Side-chain replacements in a nanobody directed at a Mucilaginibacter DUF4476 domain-containing protein

The starting design is a 119-residue nanobody (VHH) that sets all three CDR loops against a largely helical surface of its target, a DUF4476 domain-containing protein from Mucilaginibacter. All structures and effects on binding described here are computed rather than measured.

Target sequence: MKKVLYTALLLALSFGAKLSAEQVRHRFEVPVHQKIQHPKQAMPDEQAHAILAAMQQKGSDGDKVLVLTAGVKDKGITTKQLTPLLKQFAADPGKLVSAKFAYPYTVDYKQYDKLKDLFADEDSKRELESYVSKHDR

Starting design: QLQLVETGGGLVKPGGSLRLSCVVSGFSVFFAGMAWVRQAPGKELEWVSSILSIFGLIYYEDSVKGRFTISTDNAKNTLYLQMSSLKPEDTAVYYCARLFLFDPEILYWGQGTQVTVSS

Here is the predicted structure of the unmutated complex.
């Protein structure tokens, strides 16, 4: 089962008696396990440097997400190439979106857990770990 | 810390309109997967709509397509559901929810707001 999370139940003060864990447990149950075919070849370092330079021209984490994801989509990338890109974010929300997006395009995806050290918040680290665990093979 | 507060519910006649609001604190609606879910009396929880604002991704359950519009106001960190052409079967408690990105799992949700559609 996995992870149809009934975490809203744990906010009992907010919910009172409106919902039970049983009423929530399978309503959002969608098969989350899809086999990801990670690329075998990373982009040239010059291409990763070009993405970095483009991100540095953007003033917001939102615009940096758009640059990073456009550059990484349908390309291969290593965690070494990705690390400088993720370091461009001022805060964890944009960094986390980008890390989740990049995971299926990452050649050395088994090293992905090390990227959690780039995050400031424990909640962000746990969310990344959970995402990778669901899609790790 | 994390709060999702739904407002805007009420009693409306069939064919009427309502706009639900969800004010969020503790995380960004712009970077998060957000959803509206609902539960009618005696029924199971039903997904209504989802949005991931940063990528412009919007999804609707088939029975609400063309009648409901999900949106965000990122400056106010607020999620909306504009409901029109309301039907008695839309009667439910509506919840604002944060989802895991790219996976339809509920992470956090609010107290809910009651919508009642009756003549």
């Amino acid at each position: 089962m996995k992870k149809v999370l009934y975490t809203a139940l744990l906010l009992a003060l907010s919910f009172g008696a409106k919902l039970s864990a049983e009423q929530v447990r399978h309503r959002f149950e969608v098969p989350v396990h899809q086999k990801i075919q990670h690329p075998k070849q990373a982009m040239p370092d010059e291409q990763a440097h070009a993405i970095l330079a483009a991100m540095q021209q953007k003033g917001s984490d939102g615009d940096k997400v758009l640059v990073l994801t456009a550059g990484v989509k349908d390309k291969g990338i290593t965690t070494k190439q990705l690390t400088p890109l993720l370091k461009q974010f001022a805060a964890d929300p944009g960094k986390l979106v980008s890390a989740k997006f990049a995971y299926p395009y990452t050649v050395d995806y088994k090293q992905y857990d090390k990227l959690k050290d780039l995050f400031a918040d424990e909640d962000s680290k746990r969310e990344l770990e959970s995402y990778v665990s669901k899609h790790d093979r | 810390q994390l709060q999702l507060v739904e407002t805007g519910g009420g009693l409306v006649k069939p064919g009427g309109s309502l706009r639900l609001s969800c004010v969020v604190s503790g995380f960004s609606v712009f970077f998060a997967g957000m959803a509206w879910v609902r539960q009618a009396p005696g029924k199971e929880l039903e997904w209504v709509s989802s949005i991931l604002s940063i990528f412009g991704l919007i999804y609707y359950e088939d029975s609400v397509k063309g009648r409901f519009t999900i949106s965000t106001d990122n400056a106010k960190n607020t999620l909306y559901l504009q409901m029109s052409s309301l039907k008695p079967e839309d009667t439910a408690v509506y919840y604002c929810a944060r989802l895991f990105l790219f996976d339809p799992e509920i992470l956090y949700w609010g107290q809910g707001t009651q919508v009642t559609v009756s003549s």

Numbering is sequential along each chain, not by an antibody scheme. Target residues are marked as such, and all others belong to the binder.

In CDR1, F31 lies against target D61, G62, V65, P93, G94 and V97. In CDR2, I54 meets target G62, V65 and L66, while F55 meets target V65, T69 and V97. In CDR3, L101 and F102 together cover target V97, K100 and F101. F100 rests on target E127, and R98 and E105 form salt bridges with target E127 and K134, respectively. Framework residues Y95 and W109 touch target F15, and W109 also reaches target L19.

1. With F55L and D103E, the binder is expected to bind much more tightly. L55 keeps target T69 and exchanges target V65 and V97 for target F101. D103 only grazes target Y131, K134 and H135, whereas the longer E103 lies against the tyrosine and forms a salt bridge with the lysine. As the pose shifts, L101 gains target L96 and backbone hydrogen bonds to target K100 and E127, while F31 leaves target V65 and R98 loses its salt bridge. The reach of glutamate may help, but the effects of the two replacements cannot be separated. Both are carried forward in the new running best.

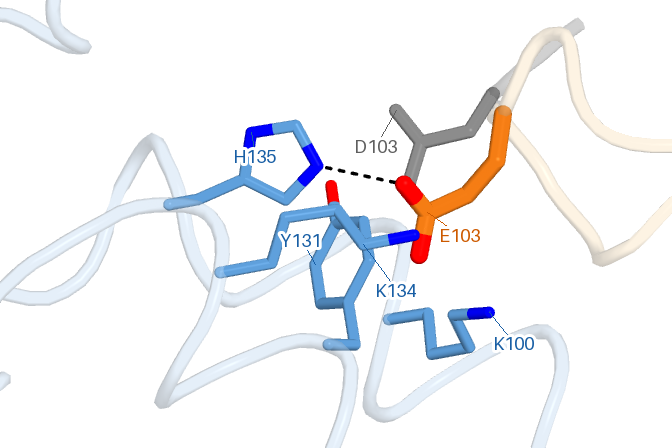
D103E beside target K100, Y131, K134 and H135, with the old binder laid onto the new pose (old side chain gray, new side chain orange, target residues blue). Dashes in these pictures mark polar contacts in a single prediction; the text goes by what most predictions agree on, which may be fewer bonds.

2. The interface after L55K is predicted to be far less stable. L55 touches target T69 and F101, but the lysine variant cannot be placed reliably, so its contacts are unknown. A charged side chain is probably ill suited to this mostly nonpolar patch. L55 is retained.

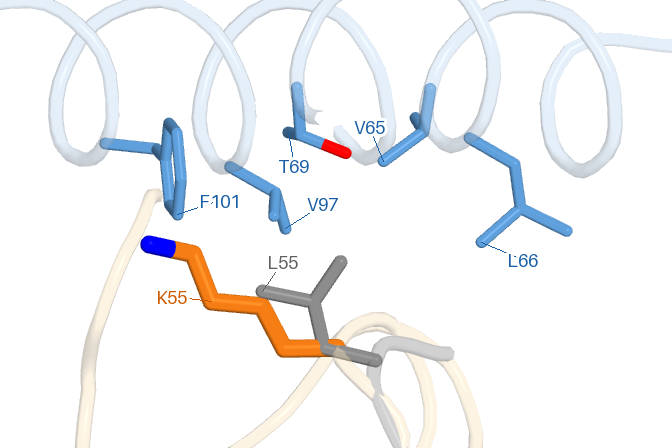
L55K laid onto the earlier pose, near target V65, L66, T69, V97 and F101.

3. Predicted binding, given L101V, stays about level. Valine preserves the contacts with target V97 and K100 and the backbone hydrogen bonds to target K100 and E127. It no longer reaches target L96, and F31 leaves target V97 in the shifted pose. A shorter aliphatic side chain seems sufficient while the backbone stays engaged. The running best keeps L101.

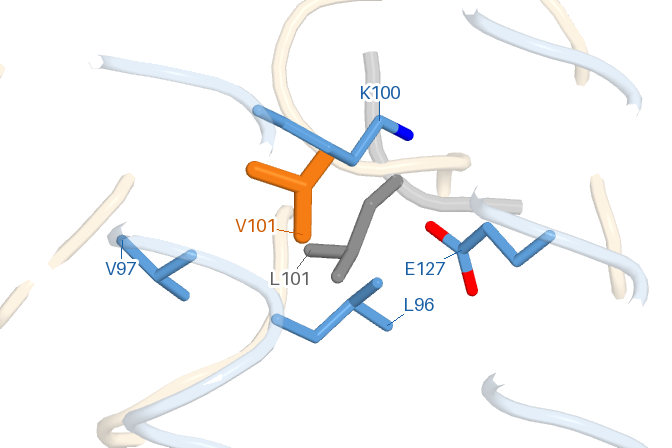
L101V with target L96, V97, K100 and E127.

4. No appreciable effect on affinity is expected from E105D. Either acid at this CDR3 position forms the salt bridge with target K134, and the pose adjusts so that P104 meets target Y6. The charge may matter more here than the length of the side chain. E105 stays.

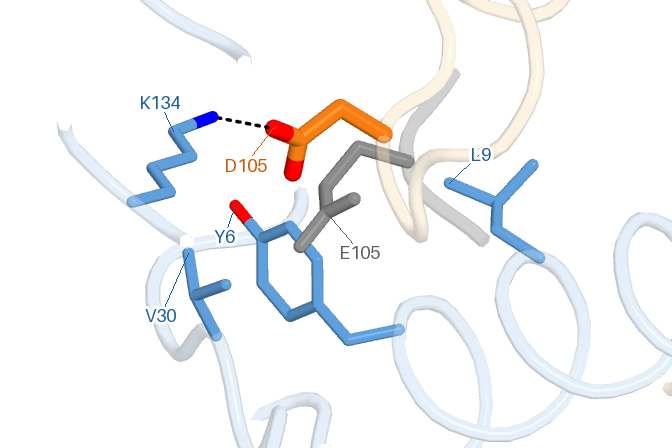
E105D near target Y6, L9, V30 and K134, with the old binder laid onto the new pose.

5. The R98Y variant looks, in the prediction, like a large step backward. In the running best, R98 of CDR3 only brushes target E127, and with tyrosine no dependable pose emerges. So slight a contact does not explain the loss, although arginine might support the loop's shape or complement the nearby acid. R98 is kept.

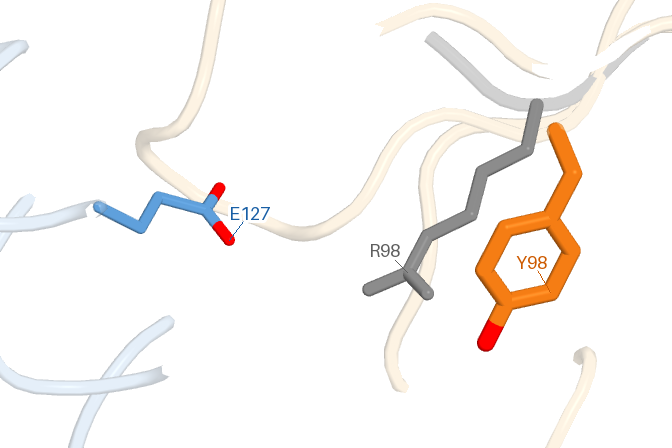
R98Y laid onto the earlier pose, beside target E127.

6. With F31I, the binder is expected to bind much less tightly. F31 spreads over target D61, G62, P93, G94 and V97, whereas the position of the isoleucine variant is uncertain. Glycines leave the target backbone exposed, and a flat ring plausibly covers such a surface better than a branched aliphatic group. The replacement is dropped.

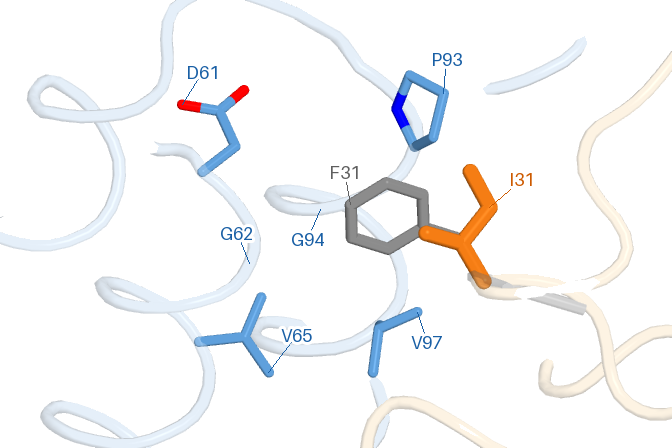
F31I laid onto the earlier pose, among target D61, G62, V65, P93, G94 and V97.

7. The modelled interface after F102M is far less stable. F102 in CDR3 rests against target K100 and F101, while methionine leaves both and merely skims target Y131. The pose moves, restoring the R98 salt bridge but separating F31 from target D61 and V97, and L101 from target L96. The rigid ring appears to seat the binder in a way that a flexible nonpolar chain does not. F102 remains.

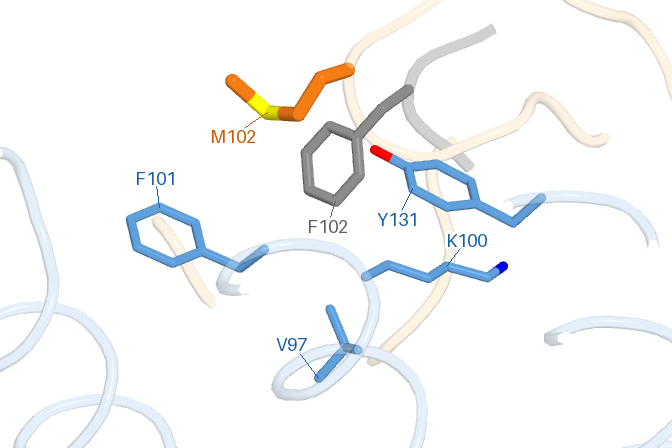
F102M with target V97, K100, F101 and Y131.

8. Computed binding, given F102Q and P104I, drops sharply. Position 102 loses target K100 and F101, position 104 loses a glancing contact with target R25, and neither new side chain finds a lasting partner. R98 regains its salt bridge, but F31 and L101 both leave target V97, and L101 also leaves target L96. Loss of the ring could suffice, as in trial 7, though removing proline may also loosen the loop. Neither replacement is kept.

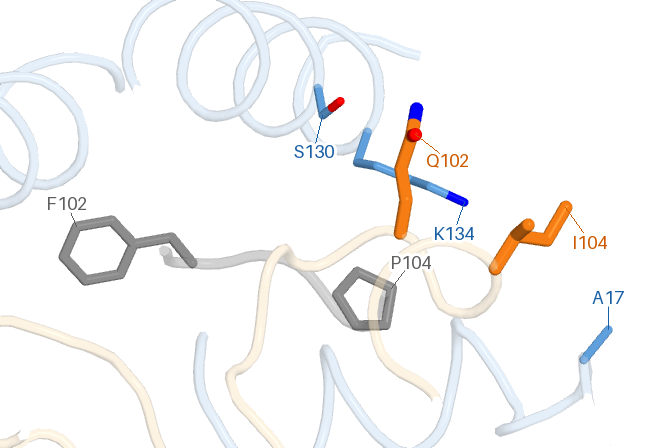
F102Q and P104I near target A17, S130 and K134, with the old binder laid onto the new pose.

9. The predicted effect of I54V on affinity is beneficial. Valine, one carbon smaller, stays against target G62 and V65 and gives up target L66 as the pose shifts. No added contact explains the gain, but the smaller side chain may let CDR2 settle more comfortably against the helix. This variant becomes the running best.

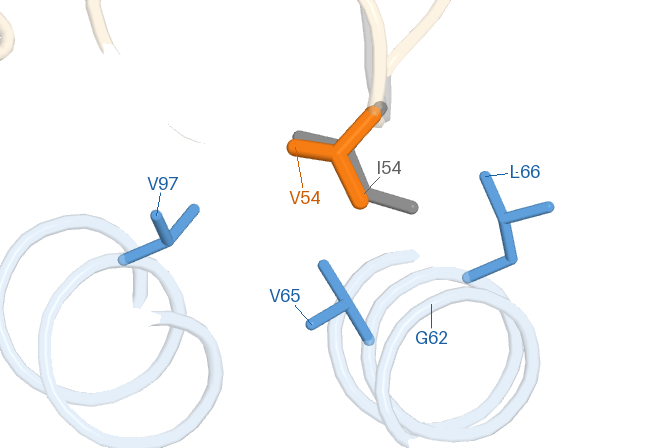
I54V with target G62, V65, L66 and V97.

10. The I106F variant looks like a step backward in computed binding. I106 in CDR3 grazes target L19, and phenylalanine makes similarly faint contact with target A8, L9 and L11. In the altered pose, P104 meets target T7 and R98 pairs with target E127, while framework W47 loses target L19. The larger ring may displace the binder without finding a snug site itself. I106 is retained.

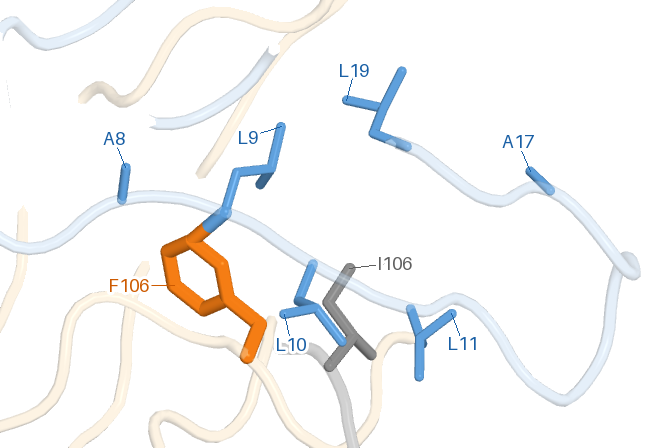
I106F with target A8, L9, L10, L11, A17 and L19.

11. With V54A and F102L, the binder is expected to bind far less tightly. Alanine scarcely reaches target G62, V65 and L66, where valine sits firmly on the first two. In the running best, F102 contacts target V30, K100 and F101, and leucine loses the last of these. F31 also leaves target V97 and L101 loses its hydrogen bond to target K100, although the R98 salt bridge returns. Both replacements remove nonpolar surface, so either could contribute, and neither is carried forward.

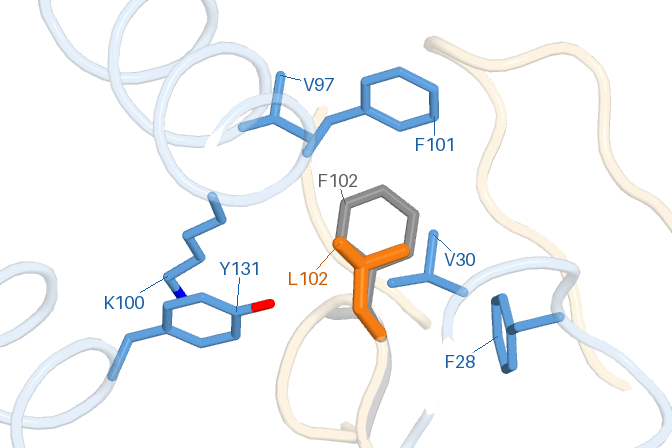
F102L with target F28, V30, V97, K100, F101 and Y131.

12. The interface after S50L and Y59F, both in CDR2, is predicted to be less stable. S50 touches target F28, whereas leucine has no consistent partner. Without its hydroxyl, the ring at 59 moves from target R27 to target V24 and F28. The shift also parts W47 from target L19 and F100 from target E127. These losses may outweigh the new nonpolar contacts, but cannot be assigned to either replacement. The running best is unchanged.

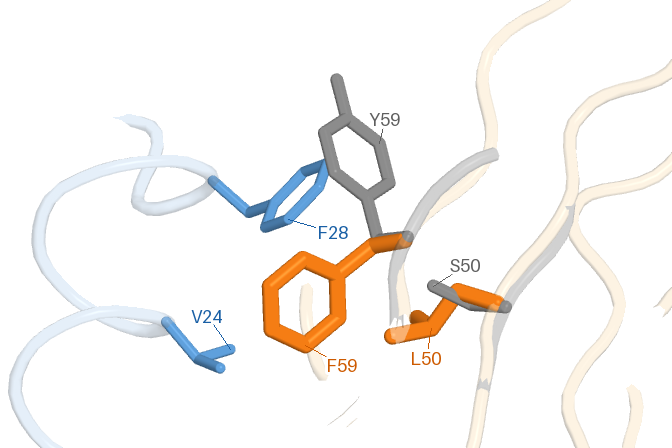
Y59F and S50L near target V24 and F28, with the old binder laid onto the new pose.

13. Modelled binding, given V54I and L99M, stays roughly level. Isoleucine recovers target L66 alongside target G62 and V65, while methionine in CDR3 loses the contact that L99 makes with target F28. Since trial 9 favors valine, M99 may offset a cost at position 54, though the contacts do not show how. V54 and L99 stay.

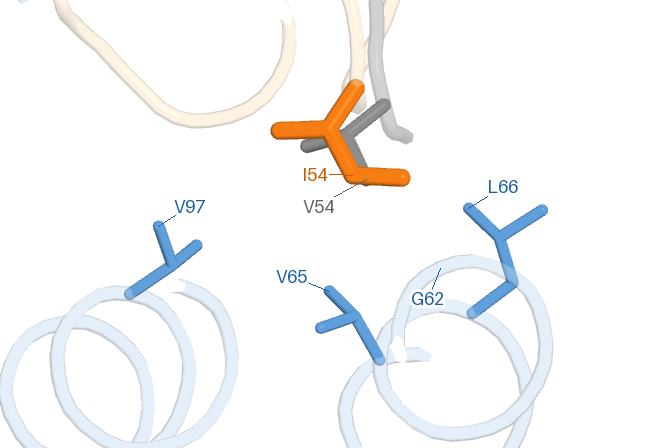
V54I with target G62, V65, L66 and V97.

14. Little effect on affinity is expected from L101V, now made alongside V54. Both leucine and valine touch target V97 and K100 and hydrogen-bond to that lysine through the backbone. F31 again leaves target V97, and E103 approaches the like-charged target E127, with no evident net cost. As in trial 3, the smaller side chain is tolerated but not adopted.

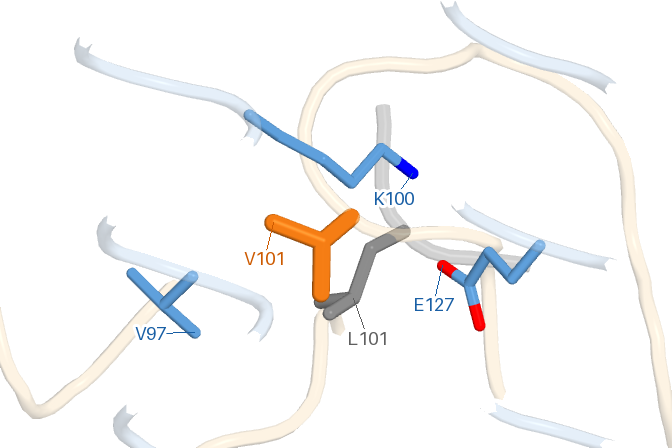
L101V with target V97, K100 and E127.

15. The variant with F31K and L57Y is predicted to be a major step backward. Beforehand, F31 covers target D61, G62, P93, G94 and V97, and L57 in CDR2 has no persistent contact. Afterward, the binder cannot be positioned with confidence. Trial 6 makes loss of the F31 ring the likelier cause, although a contribution from Y57 is not excluded. Both replacements are dropped.

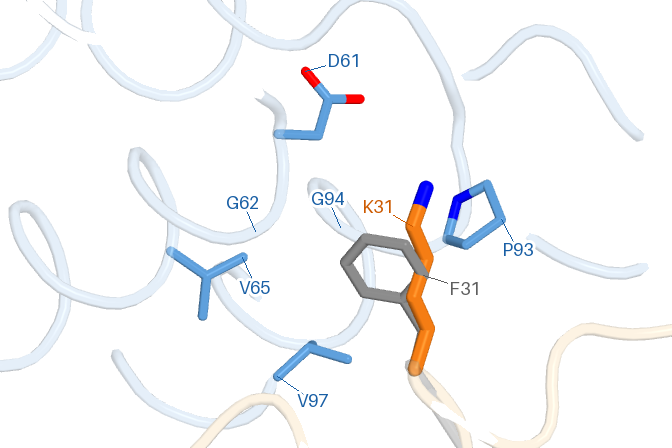
F31K laid onto the earlier pose, among target D61, G62, V65, P93, G94 and V97.

16. With S50Y, the binder is expected to bind more tightly. The serine's contact with target F28 disappears, and tyrosine makes no stable contact in the shifted pose, so direct contacts do not explain the gain. The ring may act indirectly by supporting neighboring loops. Bulk alone is a doubtful explanation, because the leucine variant of trial 12 fares worse, albeit with a second replacement. S50Y joins the running best.

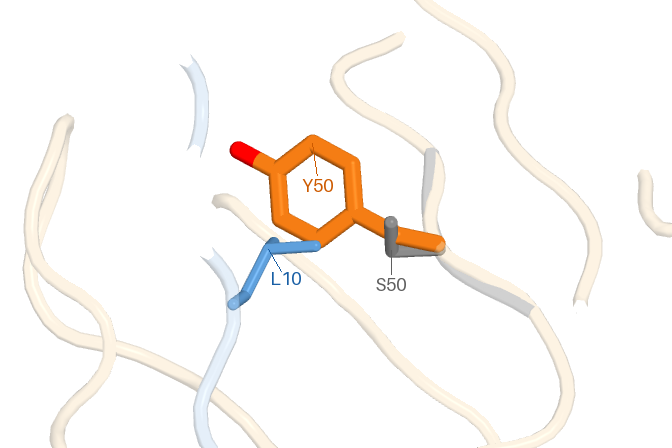
S50Y and target L10, with the old binder laid onto the new pose.

17. The computed interface after L57R is about as stable as before. Leucine has no regular partner, whereas arginine lies along target E29 and forms a salt bridge with it as the pose shifts. The attraction may do little more than repay the cost of desolvating and ordering the charged side chains. L57 is kept.

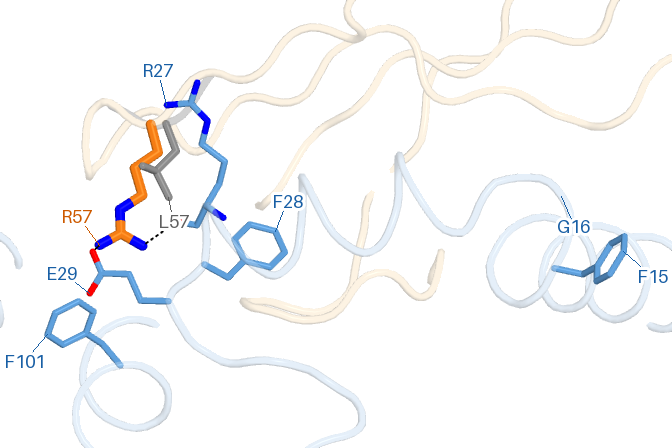
L57R with target F15, G16, R27, F28, E29 and F101.

18. Predicted binding, given F102D, drops steeply. F102 now lies against target V97, K100 and F101. Aspartate instead rests on target Y131 and hydrogen-bonds to it and to target H135. E103 gains packing against target K134, but F31 loses target V97, and L101 loses target L96 and its hydrogen bond to target K100. The new polar contacts apparently cannot substitute for the ring, and F102 is retained.

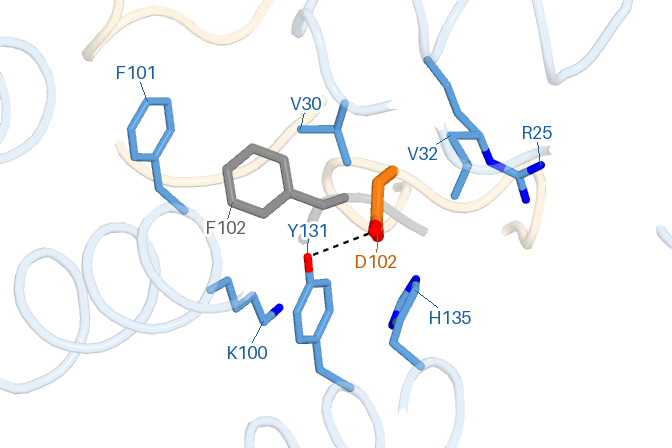
F102D with target R25, V30, V32, K100, F101, Y131 and H135.

The best design overall is that of trial 16, which carries S50Y, I54V, F55L and D103E. It is predicted to bind far better than the starting design, and its interface is modelled with confidence.

Final design: QLQLVETGGGLVKPGGSLRLSCVVSGFSVFFAGMAWVRQAPGKELEWVSYILSVLGLIYYEDSVKGRFTISTDNAKNTLYLQMSSLKPEDTAVYYCARLFLFEPEILYWGQGTQVTVSS

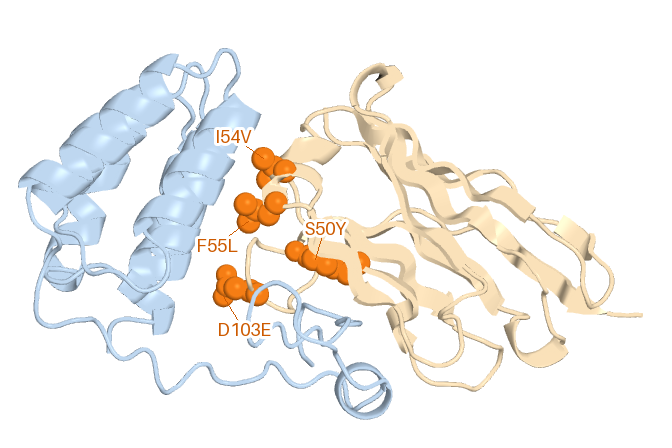
The whole final complex, with the target pale blue, the binder pale orange and the side chains that differ from the start as orange spheres.

The predictions favor a binder with phenylalanine at both 31 and 102. F31 covers the surface around target G62, P93 and G94, and F102 lies against target V97, K100 and F101. Every variant lacking either ring is predicted to bind far worse, even when the substitute is nonpolar. Moderately sized aliphatic residues suit the adjoining surface: V54 against target G62, V65 and V97, L55 against target V65 and T69, and leucine or valine at 101, with its backbone hydrogen-bonded to target K100.

Around this core, the favored design presents acids to the target's basic residues. E103 pairs with target K100 and K134 and rests on target Y131, either acid at 105 pairs with target K134, and framework E46 and E61, which are not varied, pair with target R25. F100 and P104 add contacts with target E127 and L10, respectively. Tyrosine is preferred to serine at 50, and arginine to tyrosine at 98, for reasons the contacts leave open. The predictions disfavor lysine at 55 and phenylalanine at 106, and they give no reason to pursue salt bridges for their own sake: one to target E29 brings no evident gain, and one to target E127 does not make up for losing F102.